# Fitting an antibody to an ArsR/SmtB family transcription factor

This site on a bacterial ArsR/SmtB family metalloregulator mixes charged side chains with small polar and nonpolar ones, mostly on helices. A binder, here an antibody Fv, must cover that surface while compensating polar groups for the water they lose.

Target: METITLHHSAPQAVSLLKAMANERRLLILCYLLEGELSVGTMSDRLELSQSALSQHLAWLRRDGLVATRKESQTVFYRLRSQEVKSMIQLLQQMYC

Starting Fv: VH: EVQLQESGPGLVKPGGSLSLSCAASGFTFFTAYMSWVRQTPERGLEWVAYINGRGTPEYAPSTVKGRFTVSRDNAKNTLYLQMNSLTSEDTAVYYCAAESTDVAAAFAYWGQGTLVTVSS VL: DIQMTQSPASLSASVGDRVTITCRASENVYGLLAWYQQKPGKSPKLLVYNAKNKAEGVPSRFSGSGSGTDFSLTISSLQPEDFATYYCQHYGADTLTFGSGTKLEIK

Predicted complex (target, then binder):
């Protein structure tokens, strides 16, 4: 690795931006800024079926943007990292 | 045309190590989510490990006891699996698999598989 | 981990038959379920994803159905090339689990 950190990290940054480059996934991440949410709660707020929502959540989970916690039969999602939170907060301030 | 080709078969003694590789072509590798899946007649198909385009891994709990490491080289379009402290339970056919760009964790593309034998 | 119970373990049928293979998850997988076909000596081939969506190039005789914890793969008119082992797989949680397989044999 040489002198400019951003140039060496560009593929990682592009991959993260691509994971977020979907209107539904971006809205999911925005809702999760408030804290953990269940699939049912997010489904209601986004007006998506739980199946459709879960397809987006699977992408976010496998890309490492969200983490899960299970309580009985309910799965809760939260933002996985501070860098994801910070980026979503910036977008929220700019466009919301 | 998507192609995934695992390294050739391996024979290793218990306690030994082996590194598998998978050469990929026909798709944009650095954004693809990649997995290793293994198979035996007794246990069927078993997911081993996954790695996203950024190189962040996830492991099946039974294999994550510090023995296996998945990695990728996006410049060489190659997926790797380092396997240490091998036992006879690790004998299996190992598949390289790629997820569809439209569906997380559904394995749209598979290699031909490579046999790993752990035996005295 | 989410357990996948696949049934039957084996099934004998004739060309032209309609067959149904089932898969039950121990917990809700939110429709995040795939079906694979595997012939002896070959790698698995994706047939269905998200419970109901056929993969590219899969014949129309294959269909997936189900929701929640109960899922089915149906072959409406069995062809000679359909004799294989079929696996379900969920991706509704952090870990991925396959069913034990259903071997479909010629009667």

Binder residues are marked HC (heavy chain) or LC (light chain), unmarked residues belong to the target, and numbering is sequential along each chain. All structures and outcomes are model predictions, untested by experiment. Each variant is made from, and compared with, the incumbent, the best design so far.

## LC E27H, Y30R and L96Q

LC Glu27 forms a salt bridge with Lys70, LC Tyr30 lies against Val39 and Ser54, and LC Leu96 grazes Arg62. The predicted binding verdict on replacing them: worsened. No reliable pose emerges, perhaps because a charge pair and aromatic packing disappear together.

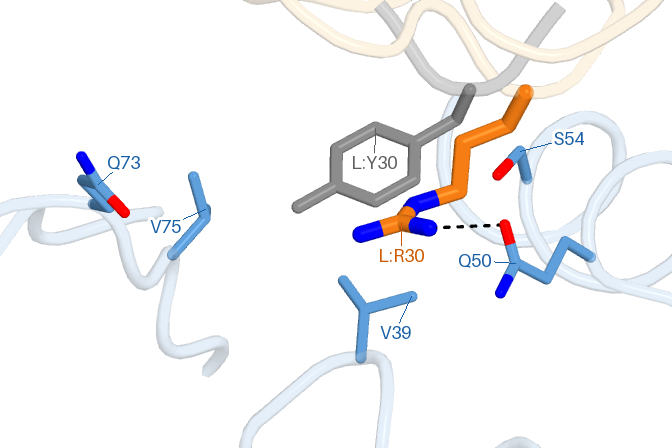
LC Y30R near Val39 and Ser54, with the old side chain gray, the new one orange and target residues blue. In every panel, a dashed line is a polar contact in that particular model; the text follows the consensus of the predictions, so the two can differ.

## HC N52K with LC L32M and N50Y

HC Asn52 hydrogen-bonds to the Asp63 backbone and LC Asn50 to Gln55, while LC Leu32 contacts Ser54 and Gln55. These mutations tend to worsen modelled binding. The Fv cannot be placed confidently; bulkier residues may disrupt both hydrogen bonds.

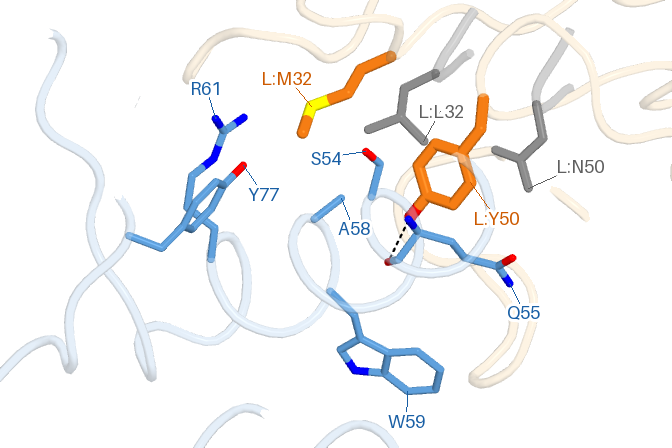
LC L32M and N50Y near Ser54 and Gln55.

## HC A105F with LC L96W

HC Ala105 rests against Arg62, which LC Leu96 only brushes. There is reason to expect that enlarging both weakens binding. The pose is uncertain, but two rings near one arginine could crowd each other.

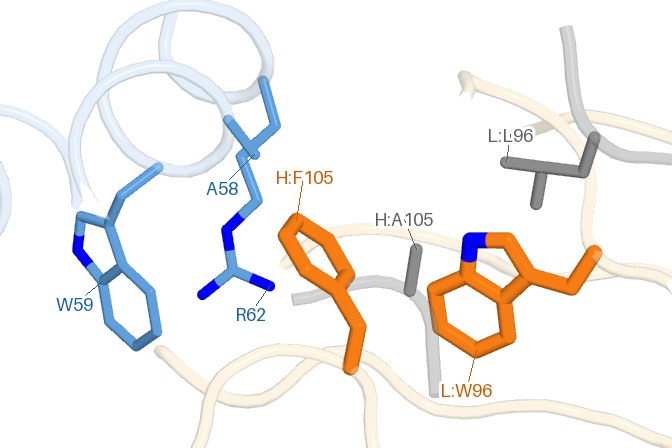
HC A105F and LC L96W near Arg62.

## HC N52D with LC Y30D

Aspartates replace HC Asn52, beside Asp63, and LC Tyr30, against Val39 and Ser54. The pair hurts predicted binding. With no dependable pose, repulsion from Asp63 and lost ring packing are only plausible explanations.

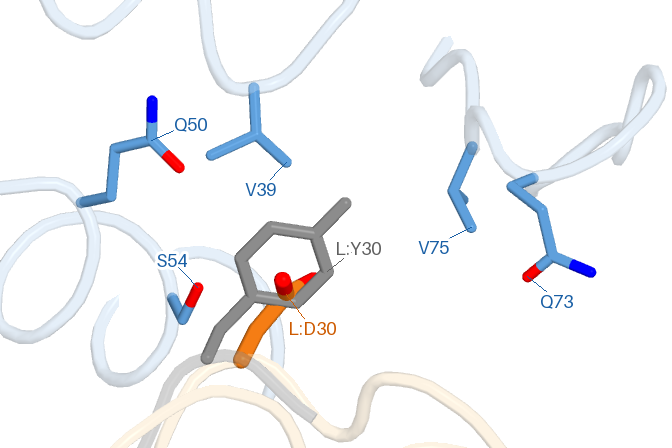
LC Y30D near Val39 and Ser54.

## HC D102L, V103Y and A104W

HC Asp102 and HC Val103 skim Trp59, while HC Ala104 sits against Ala58 and Trp59. The larger, more hydrophobic set appears to impair modelled binding. No convincing pose results, possibly because the loop becomes too bulky.

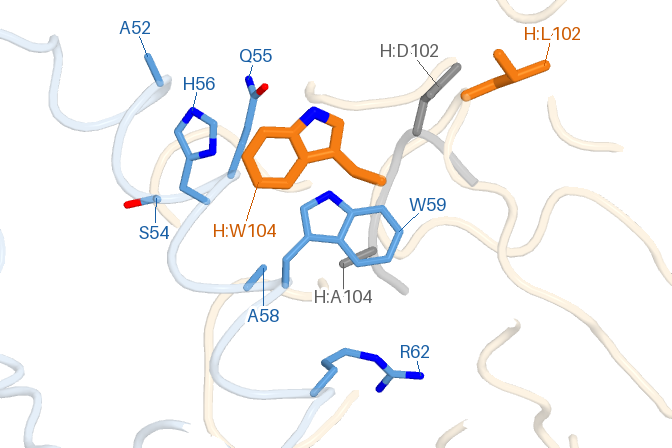
HC A104W and D102L near Ala58 and Trp59, overlaid on the earlier design's pose.

## HC T101P with LC L96F

HC Thr101 lightly touches Trp59, as LC Leu96 does Arg62. The computed binding verdict on these mutations: worsened. The pose is unresolved, and such marginal contacts do not explain the loss.

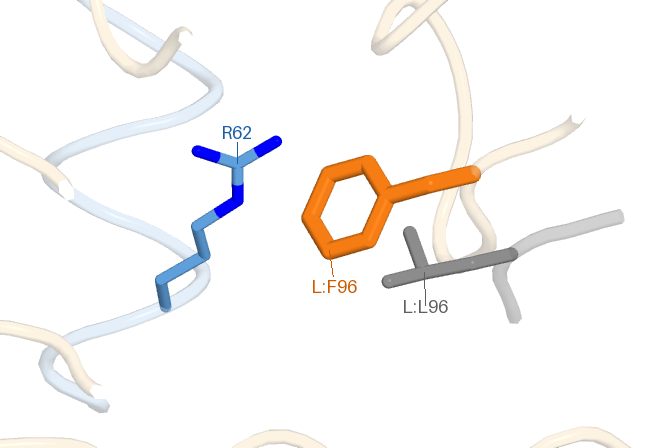
LC L96F near Arg62.

## HC A104F with LC E27M and L32H

HC Ala104 meets Ala58 and Trp59, LC Glu27 pairs with Lys70, and LC Leu32 covers Ser54 and Gln55. This combination tends to worsen predicted binding. Its placement is unreliable, though crowding or the missing charge could contribute.

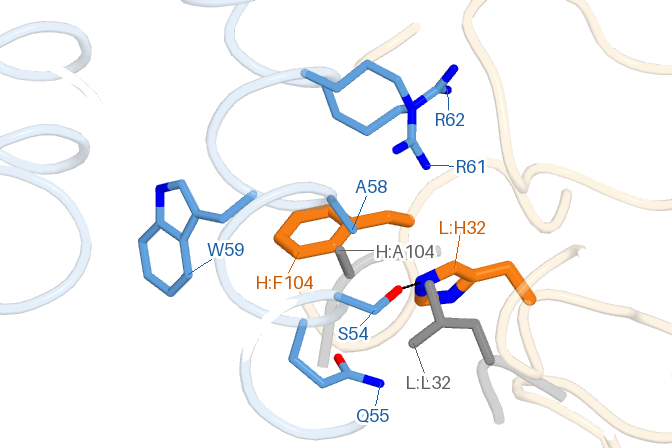
HC A104F and LC L32H near Gln55, Ala58 and Trp59.

## LC Y30N and D94Y

LC Tyr30 contacts Val39 and Ser54, while LC Asp94 makes a salt bridge to Arg61 and a hydrogen bond to Thr68. There is reason to expect weaker binding from their replacement. No trustworthy pose emerges, perhaps because Arg61 loses its countercharge. The starting design remains the incumbent.

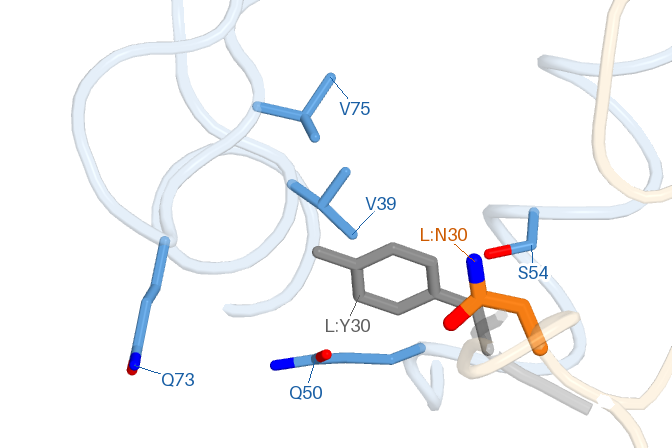
LC Y30N near Val39 and Ser54.

## HC E99D and S100G

HC Glu99 forms a salt bridge with Arg62, while HC Ser100 has no stable target contact. Shortening both helps predicted binding, and this variant becomes the incumbent.

Neither new residue touches the target consistently. The LC Ala93 backbone gains a hydrogen bond to Arg62, and HC Ala104 leaves Ala58. These contacts hardly explain the gain; glycine may let the loop settle differently.

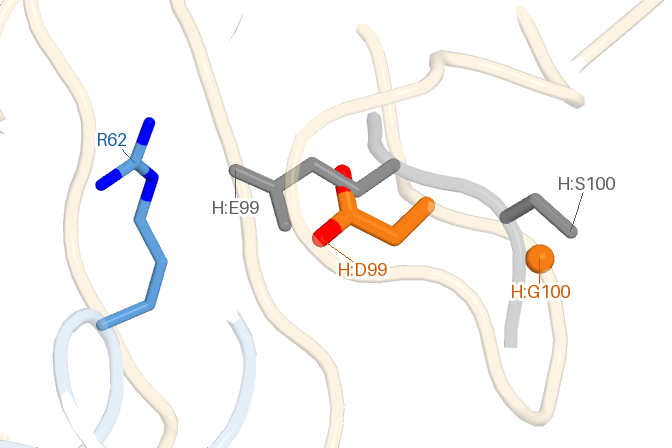
HC E99D and S100G near Arg62.

## HC Y33L and A104P with LC G31N

In the incumbent, HC Tyr33 contacts Trp59 and Asp63, HC Ala104 meets Trp59, and LC Gly31 grazes Ser51. The mutations appear to improve modelled binding greatly, and all are carried forward.

HC Leu33 now lies against Arg62, HC Pro104 spans Ala58, Trp59 and Arg62, and LC Asn31 hydrogen-bonds to Ser54. Arg62 gains a salt bridge with HC Asp99 and a hydrogen bond to the HC Thr31 backbone, while losing HC Tyr50 and LC Ala93. LC Asn50 loses its hydrogen bond to Gln55. A stiffer loop and a better fit around Arg62 may account for the gain, but no single mutation can be credited.

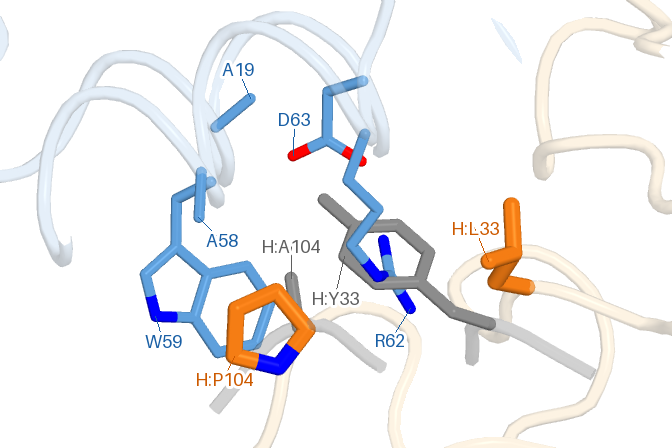
HC A104P and Y33L near Ala58, Trp59 and Arg62.

## HC V103M with LC Y30F

HC Val103 brushes Trp59, and LC Tyr30 lies across Val39, Gln50 and Ser54. The predicted binding verdict: about steady, so the incumbent stays. HC Met103 remains peripheral, LC Phe30 keeps the same partners, and LC Asn31 adds a hydrogen bond to Ser51. The ring seems to matter more than its hydroxyl.

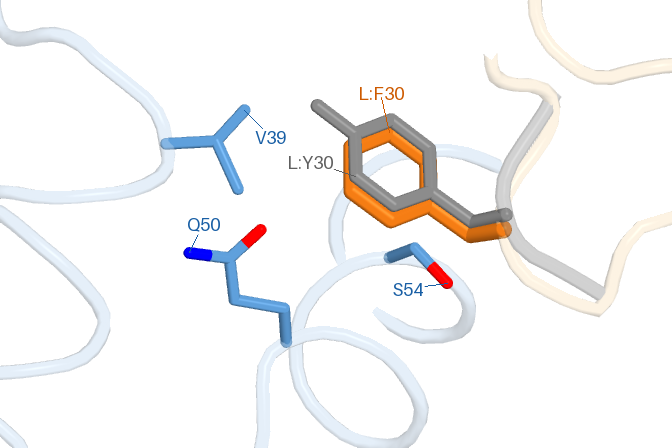
LC Y30F near Val39, Gln50 and Ser54.

## HC F30I and R54N

HC Phe30 covers Pro11 and Val14, while HC Arg54 touches Leu16 and hydrogen-bonds to the Asp63 backbone. The smaller replacements tend to worsen computed binding. HC Ile30 reaches only Pro11, and HC Asn54 keeps the hydrogen bond but leaves Leu16, suggesting that lost packing is the cost.

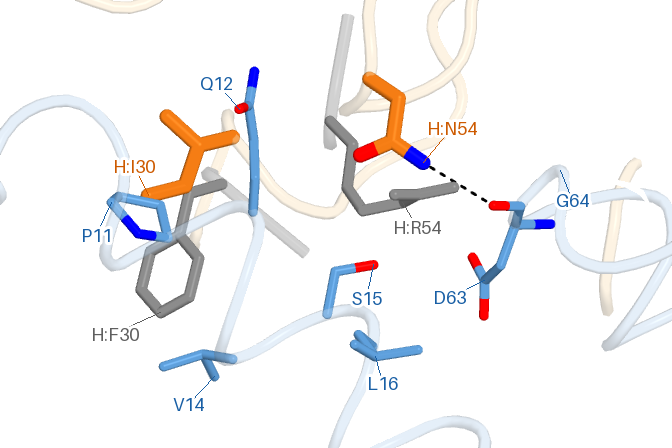
HC R54N and F30I near Pro11, Val14, Leu16 and Asp63.

## HC T56I and A105F

HC Thr56 skims Arg80, and HC Ala105 now lacks a stable target contact. There is reason to expect that these mutations strengthen binding, and both enter the incumbent.

HC Ile56 rests on Arg80, HC Phe105 lies against Arg61 and Arg62, and the LC Ala93 backbone hydrogen-bonds to Arg61. Arginine's methylene chain and flat guanidinium offer packing surfaces, which probably suit these larger residues. The earlier loss with HC A105F may therefore reflect its partner, LC L96W, or the different surrounding loop.

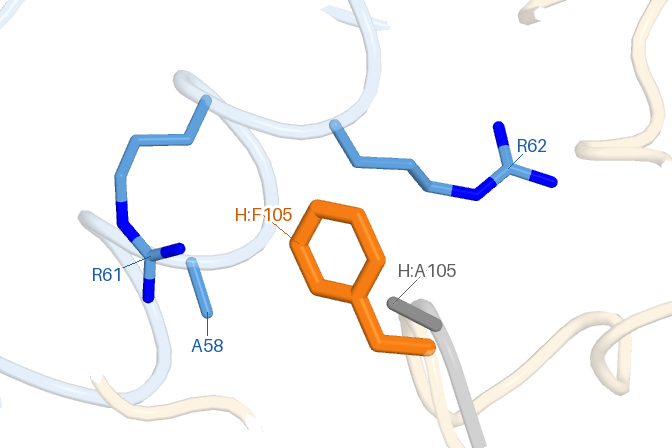
HC A105F near Arg61 and Arg62.

## HC F30V with LC L32Q

HC Phe30 contacts Pro11 and Val14, and LC Leu32 spans Ser54, Gln55 and Ala58. The pair hurts predicted binding. HC Val30 retains only Pro11 and LC Gln32 only Ser54, while LC Asn31 and LC Asn50 stop packing against Gln55. These losses apparently outweigh new hydrogen bonds between LC Asp94 and Thr68.

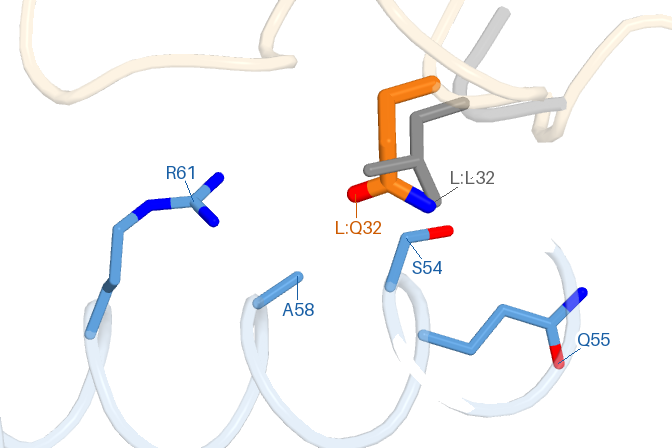
LC L32Q near Ser54, Gln55 and Ala58.

## LC N50T and A93E

LC Asn50 touches Gln55, and the LC Ala93 backbone hydrogen-bonds to Arg61. The mutations appear to leave modelled binding essentially unchanged and are not kept. Both contacts survive, and LC Glu93 adds a salt bridge to Lys70, which may merely repay the cost of desolvating the charge.

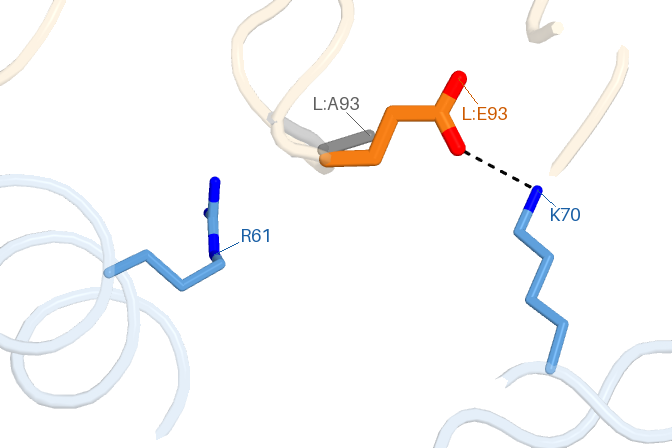
LC A93E near Arg61 and Lys70.

## HC L33W, G53R and I56D

HC Leu33 contacts Arg62, HC Gly53 grazes Ser15, and HC Ile56 rests on Arg80. The predicted binding verdict: greatly worsened. HC Trp33 engages Arg62 and Asp63, and HC Arg53 bonds with Ser15 and Asp63 but brings positive charge close to Arg62. HC Asp56 scarcely reaches Arg80, and HC Asn52 loses its hydrogen bond to the Arg62 backbone. Repulsion and disturbed packing likely outweigh the additions.

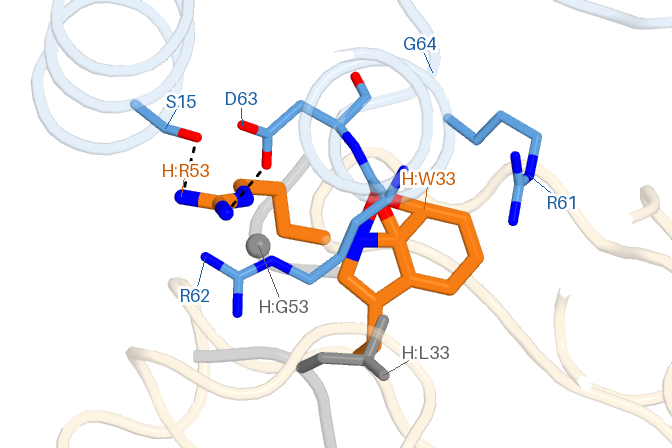
HC G53R and L33W near Ser15, Arg62 and Asp63.

## HC F30N, D102I and P104R

HC Phe30 covers Pro11 and Val14, HC Asp102 brushes Trp59, and HC Pro104 meets Ala58, Trp59 and Arg62. This set tends to worsen computed binding sharply. HC Asn30 keeps only glancing contacts, HC Ile102 has no steady one, and HC Arg104 leaves Ala58 and puts its charge beside Arg62. The salt bridge from LC Asp94 to Arg61 also breaks. Repulsion and lost packing probably both contribute.

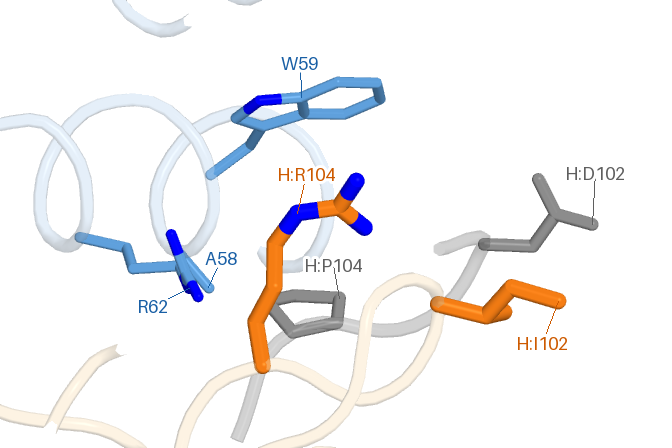
HC P104R and D102I near Trp59 and Arg62.

## HC F30L with LC L32P

HC Phe30 lies on Pro11 and Val14, and LC Leu32 on Ser54, Gln55 and Ala58. There is reason to expect much weaker binding from these mutations. HC Leu30 keeps only Pro11 and LC Pro32 only Ser54. Salt bridges from HC Arg54 to Glu83 and from LC Asp94 to Arg61 vanish, suggesting a wider shift, perhaps caused by proline's constrained backbone.

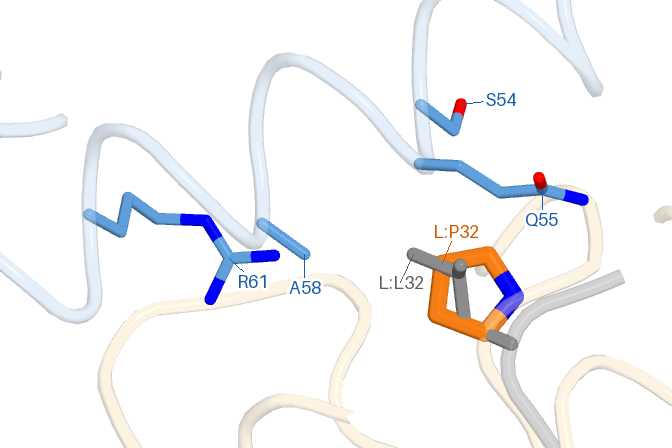
LC L32P near Ser54, Gln55 and Ala58.

## What this target wants

The best design carries HC Y33L, T56I, E99D, S100G, A104P and A105F with LC G31N. Its predicted binding is far better than the starting design's, and its interface is confidently modelled.

Final Fv: VH: EVQLQESGPGLVKPGGSLSLSCAASGFTFFTALMSWVRQTPERGLEWVAYINGRGIPEYAPSTVKGRFTVSRDNAKNTLYLQMNSLTSEDTAVYYCAADGTDVPFAFAYWGQGTLVTVSS VL: DIQMTQSPASLSASVGDRVTITCRASENVYNLLAWYQQKPGKSPKLLVYNAKNKAEGVPSRFSGSGSGTDFSLTISSLQPEDFATYYCQHYGADTLTFGSGTKLEIK

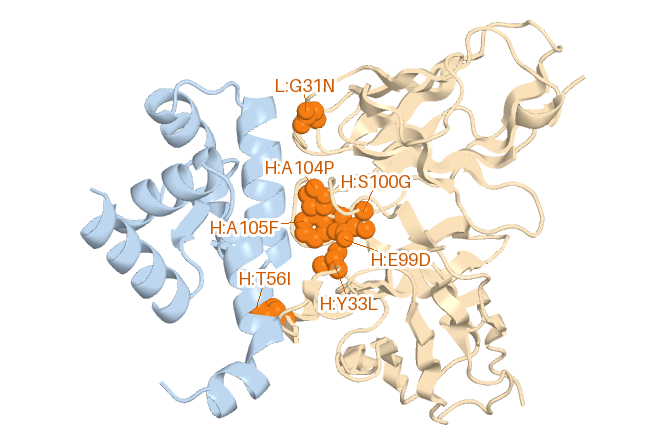
The final complex, with the target pale blue, the binder pale orange and mutated side chains as orange spheres.

The predictions favor surrounding Arg61 and Arg62 with both packing and countercharge. HC Leu33, HC Pro104 and HC Phe105 supply nonpolar surface, while HC Asp99 pairs with Arg62 and LC Asp94 with Arg61.

Farther out, they favor aromatic rings at HC position 30, over Pro11 and Val14, and LC position 30, over Val39. Aliphatic LC Leu32 suits Ser54, Gln55 and Ala58, as HC Ile56 suits Arg80. LC Asn31, LC Glu27 and HC Arg54 provide polar partners for Ser54, Lys70 and Glu83, respectively.

They disfavor positive charge near Arg62, removing either position 30 ring, and the replacements tried for LC Leu32 and LC Leu96. Because every variant combines mutations, these preferences for individual positions remain inferences.